# Substitutions in a minibinder for an Ancylostomatidae AB hydrolase-1 domain-containing protein

Target sequence: MGWSEGSRTAIHVAGQGGKDTCTIHNIKCLQVNKMILLAAGSKVSKLGALAFSGMKNTDHWLVSARAPYLSHYPEDFLRKQWADLCDVVQQVYDYCGGRFPCDYVLPKITVPCLIMNGGQDRFCGDAKACFLSVLKNARLEVHAQGGHDFYKKYPKWFTENVQSFIRGN

Starting design, a 74-residue minibinder: MDEVDRAIANTIYFGGSSLGSPFMKRLERRLKKLAKDYRAGRITEDQLAEVIKPLIKEKDKYNDEKYRRRRRRR

Predicted structure:
């Protein structure tokens, strides 16, 4: 299971072999049986890269948008790390055709995949274009009111969908 | 939310320390008109992107000035 930037790692692990649900912390032997991606992106479009550039400077954000990050990170760290992320996204668009390395792995993945998104997420790309058009065995679950942190705000909905998927339903 | 909505929302929302100002309200109206033109097929994605780029720069410059004024007053 991977969230946001961490989903790219989960995709690479799933591409190396089939096993249980794939997470950064849950690498089991050589067999990955299922993949779960939360608020994931493997590609960025021209408009997507512009969307990231529009939020590059965290000093300009509303206090309410910064506050959750500043509870965990110093302001200087957030400022630099976020700006660097936006620059990486732009570079992927400019020099890599908008494809992160994990995008090339997706066609190799044959295990069942659960893709989960918030319908109001301002950071994620198009899950249909990134994943459903490429993955052989994927389903999408969207919480219409959820944002980038949908799993925190709707934990019952999240848990029920994940448990159903893991059980093979 | 599609790519166009996201590009517009992020330009307005994450430039949002000055949300509600006359400048940001004018910017929002311009962006909403551009989105309508794009969805109606009157402009292409490339044309939309080329208009949004300088608007992001204008927004960043405006918010930079507001941010520096707040810091000086502390």
């Amino acid at each position: 299971m991977g969230w946001s930037e961490g989903s790219r790692t989960a995709i690479h692990v799933a591409g190396q072999g089939g096993k249980d649900t794939c997470t950064i912390h849950n690498i089991k032997c050589l067999q990955v049986n299922k993949m779960i991606l939360l608020a994931a992106g493997s590609k960025v479009s021209k408009l997507g890269a512009l969307a990231f550039s529009g939020m590059k400077n965290t000093d300009h954000w509303l206090v309410s948008a910064r506050a959750p990050y500043l509870s965990h990170y110093p302001e200087d760290f957030l400022r630099k790390q976020w700006a660097d992320l936006c620059d990486v996204v732009q570079q992927v668009y400019d020099y890599c055709g908008g494809r992160f390395p994990c995008d090339y792995v997706l066609p190799k993945i044959t295990v069942p995949c659960l893709i989960m998104n918030g319908g109001q997420d301002r950071f994620c790309g198009d899950a249909k274009a990134c994943f459903l058009s490429v993955l052989k065995n994927a389903r999408l679950e969207v919480h219409a009111q959820g944002g980038h942190d949908f799993y925190k705000k709707y934990p019952k909905w999240f848990t029920e969908n994940v448990q159903s998927f893991i059980r093979g339903n | 939310m599609d790519e166009v909505d996201r590009a517009i929302a992020n330009t307005i929302y994450f430039g949002g320390s000055s949300l509600g100002s006359p400048f940001m309200k004018r910017l929002e109206r311009r962006l909403k008109k551009l989105a309508k033109d794009y969805r109606a097929g009157r402009i292409t994605e490339d044309q939309l992107a080329e208009v949004i780029k300088p608007l992001i720069k204008e927004k960043d410059k405006y918010n930079d000035e507001k941010y520096r004024r707040r810091r000086r007053r502390r």

The target is an AB hydrolase-1 domain-containing protein from Ancylostomatidae. Its site combines a largely helical stretch, S45 to A65, with a loop from G119 to G125. Binder helix 1 reaches both, meeting the loop through R6 and the target's M55, W61 and F123 through F14. Binder helix 3 runs along the stretch from the target's K46 to its H60.

Every structure here, and every gain, loss or lack of change, is a computational estimate rather than a measurement.

## Y13→F, L48→V, K59→Q and D64→Y

This variant ranks far worse than the starting design. Originally, binder Y13 and L48 rest against the target's L62, R122 and L47, while binder K59 and D64 hydrogen-bond to the target's G54 and H60, respectively. The variant has no reliable modelled pose, so the damage cannot be traced to one substitution.

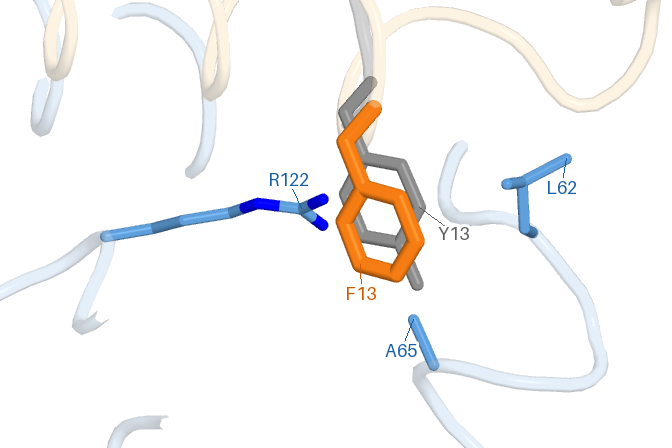
Binder Y13→F near target L62, A65 and R122, with the old side chain gray, the new one orange and target residues blue. Each close-up shows one of several predicted models, with close polar atoms joined by dashes; the description keeps to bonds found in a majority of the models.

## M1→R and D64→T

Together these are predicted to weaken binding. Binder M1 makes a backbone hydrogen bond with target G119 and lies against R122, whereas arginine finds no lasting contact, perhaps repelled by R122. Binder T64 keeps the hydrogen bonds to target H60, although it gives up aspartate's charge.

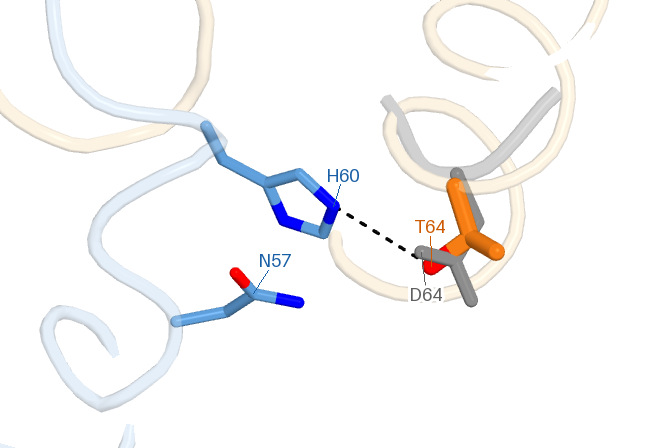
Binder D64→T beside target N57 and H60.

## G16→I and D46→N

The ranking is essentially unchanged. Binder I16 gains a backbone hydrogen bond with target H60, which glycine only grazes. Binder N46 turns the salt bridge with target K46 into a hydrogen bond, and binder M1 and R6 lose bonds to target G119 and D121. These gains and losses may cancel.

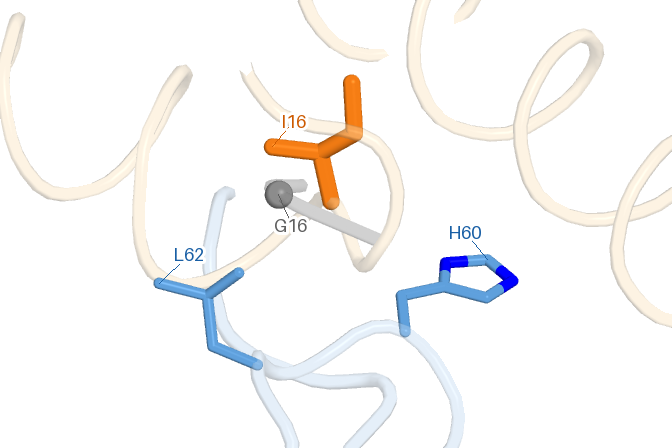
Binder G16→I near target H60 and L62.

## N10→M and F14→Y

This pair is expected neither to help nor to hurt. Binder N10 hydrogen-bonds to the backbone of target A51 and R122; methionine instead spreads over A51, F52, M55, R122 and F123. Binder Y14 keeps phenylalanine's packing, reaches target A65 and adds a backbone hydrogen bond to W61. Touching more of this largely nonpolar patch does not by itself improve the prediction.

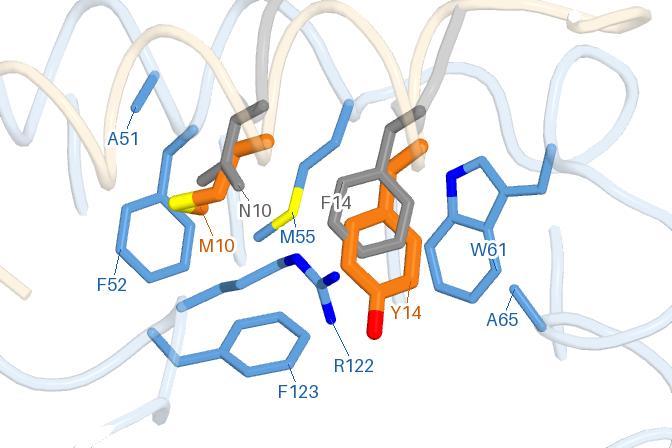
Binder N10→M and F14→Y among target A51, F52, M55, W61, A65, R122 and F123.

## D60→V and D64→Q

The variant is predicted to bind more weakly. Binder V60 settles against target G54, where aspartate only brushed H60. Binder Q64 still touches target H60 but without hydrogen bonds, and binder K59 loses its bond to G54. The added nonpolar contact may be poor compensation for these polar ones.

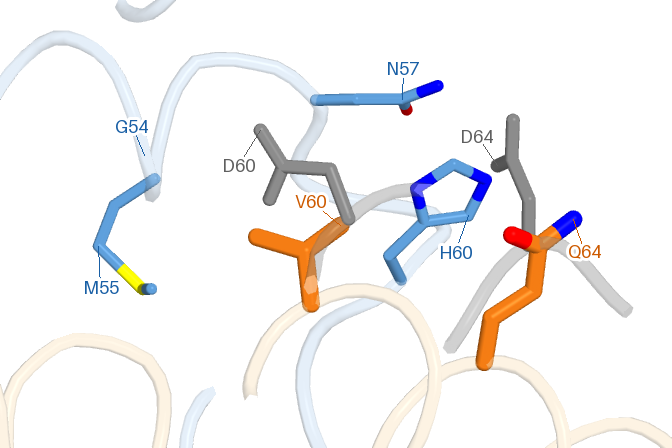
Binder D60→V and D64→Q near target G54, M55, N57 and H60.

## R6→H and D46→K

These substitutions are predicted to destabilize the complex. The long binder R6 hydrogen-bonds to the backbone of target D121 and C124, while the shorter histidine bonds to R122 instead and no longer touches F123. Lysine at binder position 46 replaces a salt bridge with a like charge facing target K46. Either could explain the decline.

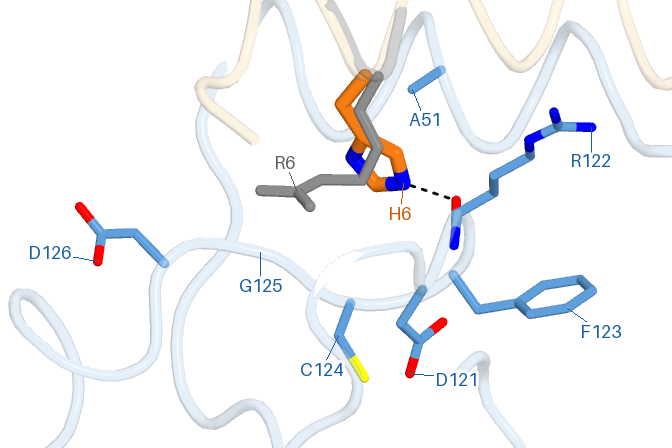
Binder R6→H beside target A51 and the loop from D121 to D126.

## S17→N and I56→L

Predicted binding stays about the same. Binder N17 keeps serine's backbone hydrogen bond with target H60, packs against that residue and adds a bond to the backbone of target D59. Binder L56 covers target L50 and G54 just as isoleucine does. Both substitutions appear tolerated.

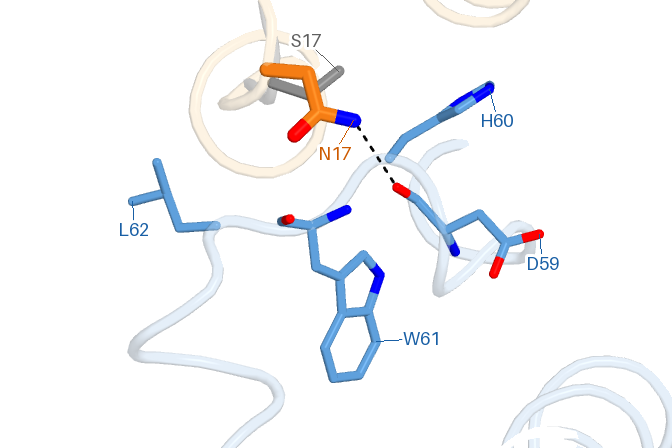
Binder S17→N beside target D59, H60, W61 and L62.

## R6→N and K53→I

This combination is expected to hurt. Binder N6 touches only target R122, losing arginine's hydrogen bonds to the loop, and binder Y13 slips off R122. Binder I53 meets target L50 as lysine does. The contacts point toward position 6, where asparagine is probably too short to replace arginine.

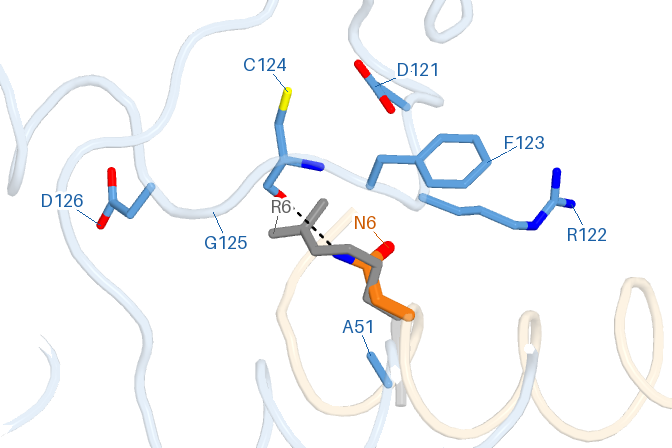
Binder R6→N beside target A51 and residues D121 to D126.

## S17→V and A49→E

The variant ranks level with the best design so far, still the starting design. Binder V17 retains the backbone bond with target H60, which needs no particular side chain. Binder E49 adds a salt bridge to target K46, which alanine merely touches, and reaches L50. Exposed salt bridges compete with water, which may explain the lack of gain.

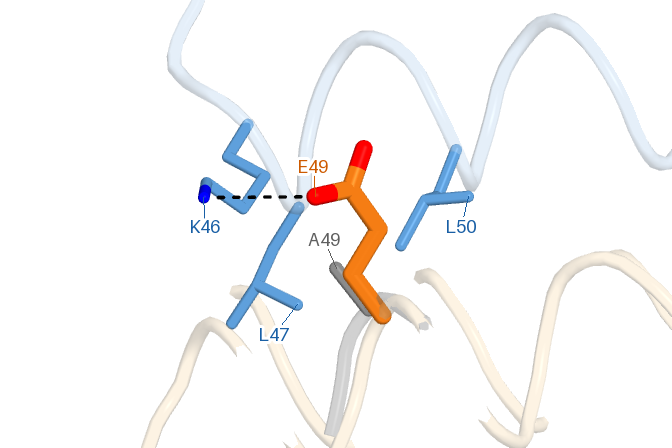
Binder A49→E near target K46, L47 and L50.

## I56→L and K59→V

Here the predicted binding is weaker. Binder L56 stays on target L50 but leaves G54, and valine cannot reproduce the hydrogen bond from binder K59 to the G54 backbone. Since I56→L appears earlier in a neutral variant, K59→V is the likelier cause.

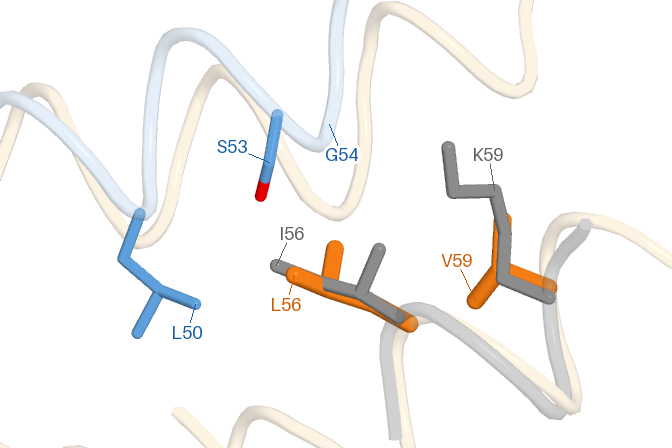
Binder I56→L and K59→V opposite target L50, S53 and G54.

## M1→Q, E3→T, R6→Y and D46→R

This set is predicted to destabilize the complex severely. It replaces the binder's M1 and R6, which hold the target loop, E3, which hydrogen-bonds to target S45 and G48, and D46, the partner of target K46. No dependable pose emerges, so the individual effects are unknown.

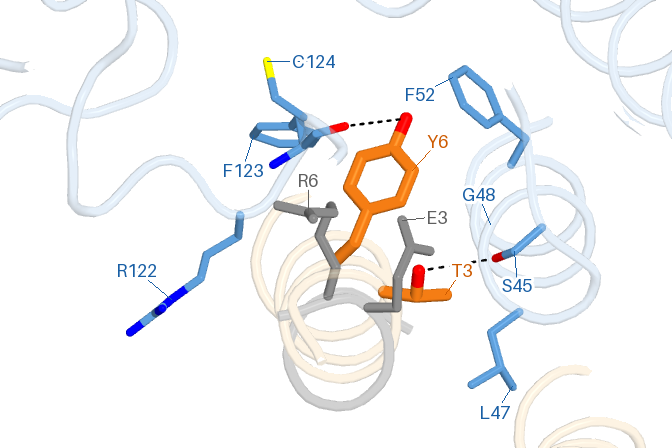
Binder R6→Y and E3→T near target S45, L47, G48, F52, R122, F123 and C124.

## N10→A and F14→I

This variant is predicted to bind more tightly and becomes the best design so far. Binder A10 gives up asparagine's hydrogen bonds and sits against target A51 and M55. Binder I14 keeps phenylalanine's contacts with target M55, W61 and F123, adds R122 and forms a backbone hydrogen bond with L62.

Smaller nonpolar side chains may let helix 1 seat more snugly, even though binder R6 loses its bond to target C124. Neither substitution is tested alone, and both carry forward.

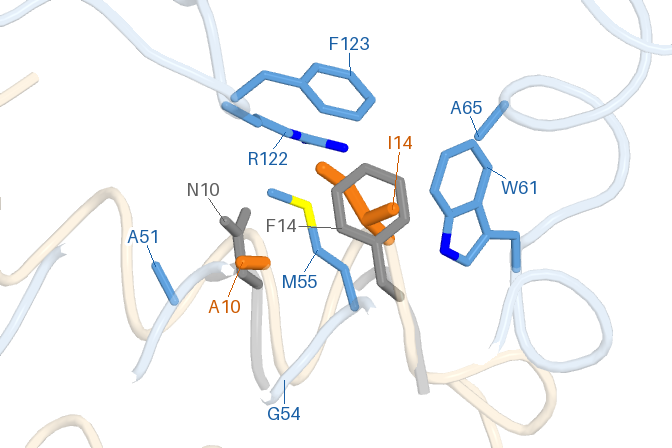
Binder N10→A and F14→I among target A51, G54, M55, W61, A65, R122 and F123.

## A7→V and T11→H

The pair is expected to help, and both substitutions join the best design so far. Binder V7 extends alanine's contact with target A51 to L47, a natural partner for a branched nonpolar side chain. Where binder T11 hardly reaches target G54, histidine lies against it and hydrogen-bonds to S53 and the backbone of L50 and G54.

Binder R6 also regains its bond to target C124, while binder I56 withdraws from L50 and G54. The gain could come from either substitution or both.

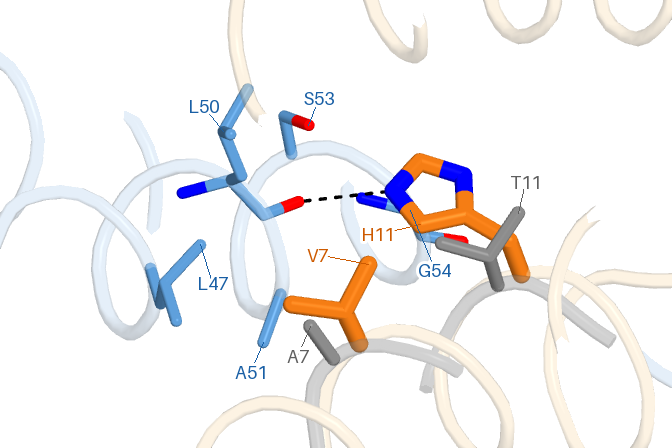
Binder A7→V and T11→H against target L47, L50, A51, S53 and G54.

## R6→T, A10→Y, S18→V and Y38→F

Much weaker binding is predicted than for the best design so far. Binder T6 touches target A51 but loses arginine's hold on C124. Binder Y10 reaches beyond alanine to target F52 and F123, while binder M1, A9 and I14 lose contacts with the loop, suggesting that the ring crowds it. Binder V18 loses serine's faint contact with target L62, and binder F38 stays on L47.

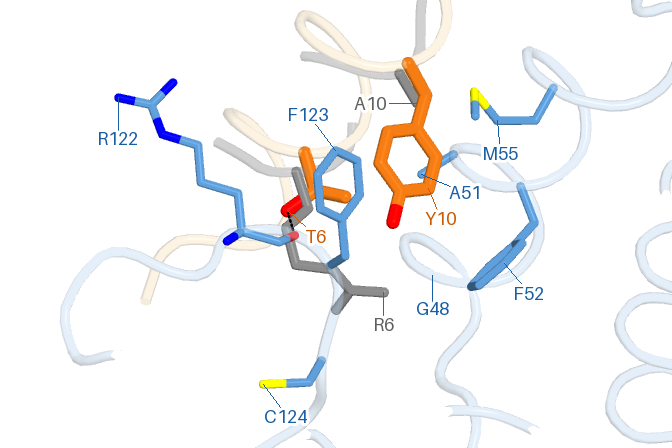
Binder R6→T and A10→Y near target G48, A51, F52, M55, R122, F123 and C124.

## A10→F and I14→N

The variant ranks worse. Binder F10 adds contacts with target F52, R122 and F123, but binder R6 shifts away from C124 and binder M1 loses its bond to G119. Polar binder N14 keeps target M55 and the L62 backbone bond, yet loses isoleucine's packing on W61, R122 and F123. Crowding at position 10 and lost nonpolar cover at 14 are both plausible causes.

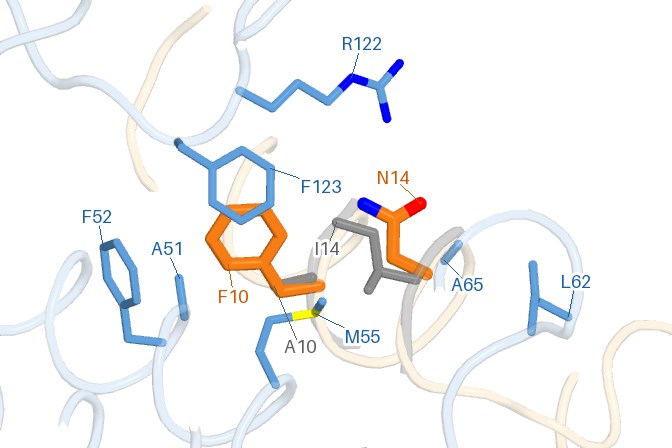
Binder A10→F and I14→N among target A51, F52, M55, L62, A65, R122 and F123.

## E3→D, G15→S, I56→K and Y67→L

These substitutions are predicted to stabilize the complex, and all are kept. Binder D3 retains target S45 and L47 but drops glutamate's bond to G48. Binder S15 hydrogen-bonds to the backbone of target G54, which glycine only skims. Binder K56 lies against target S53 and G54, where isoleucine has little contact, and binder L67 keeps target D59 while leaving H60.

Binder K59 regains its bond to target G54, but binder H11 loses its hydrogen bonds, so these seem dispensable. The contacts do not single out a cause for the gain.

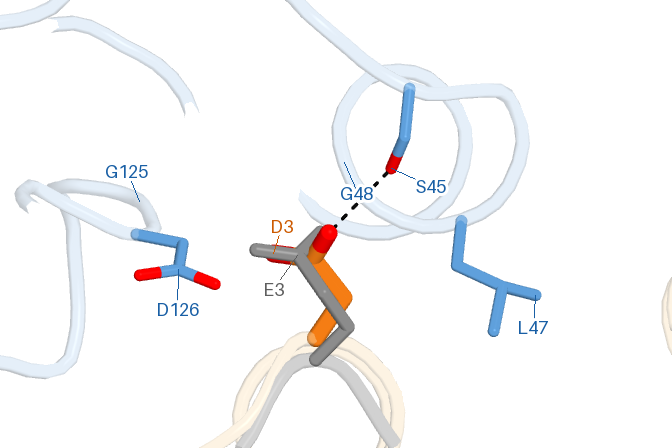
Binder E3→D near target S45, L47, G48, G125 and D126.

## The resulting design

The best design overall: MDDVDRVIAAHIYISGSSLGSPFMKRLERRLKKLAKDYRAGRITEDQLAEVIKPLKKEKDKYNDEKLRRRRRRR

It carries E3→D, A7→V, N10→A, T11→H, F14→I, G15→S, I56→K and Y67→L. It ranks far better than the starting design, and its interface is predicted with confidence.

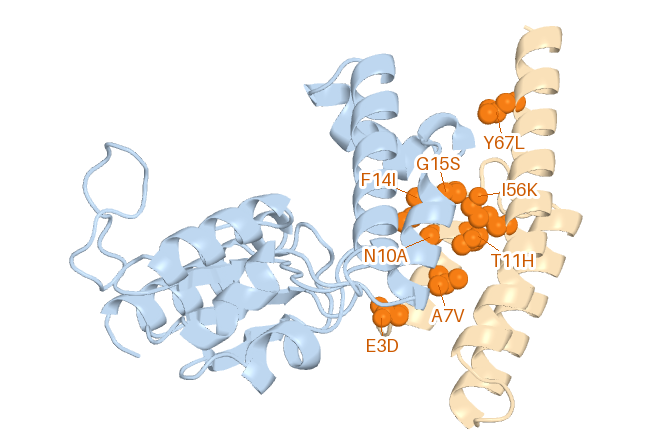
The final complex, with the target pale blue, the binder pale orange and side chains that differ from the start as orange spheres.

## What this target wants from a binder

The predictions favor a compact nonpolar face on binder helix 1: valine at 7 against target L47 and A51, alanine at 10 against A51 and M55, and isoleucine at 14 against M55, W61 and F123. Aromatic rings at 10 and asparagine at 14 occur only in variants that rank worse, and methionine at 10 brings no gain in its pairing.

Around that face, the favored binder residues mostly offer hydrogen bonds. R6 reaches the backbone of the target's D121 and C124, S15 and K59 meet the backbone of target G54, where binder H11 also rests, and D64 pairs with target H60. Every variant replacing binder R6, K59 or D64 ranks worse, as do those replacing M1, though always alongside other substitutions.

Opposite target K46, the predictions favor an acidic or neutral polar residue at binder position 46 over a positive one, while binder position 17 appears permissive. Overall, they favor a close fit that preserves the polar anchors over bulk added simply to touch more of the target.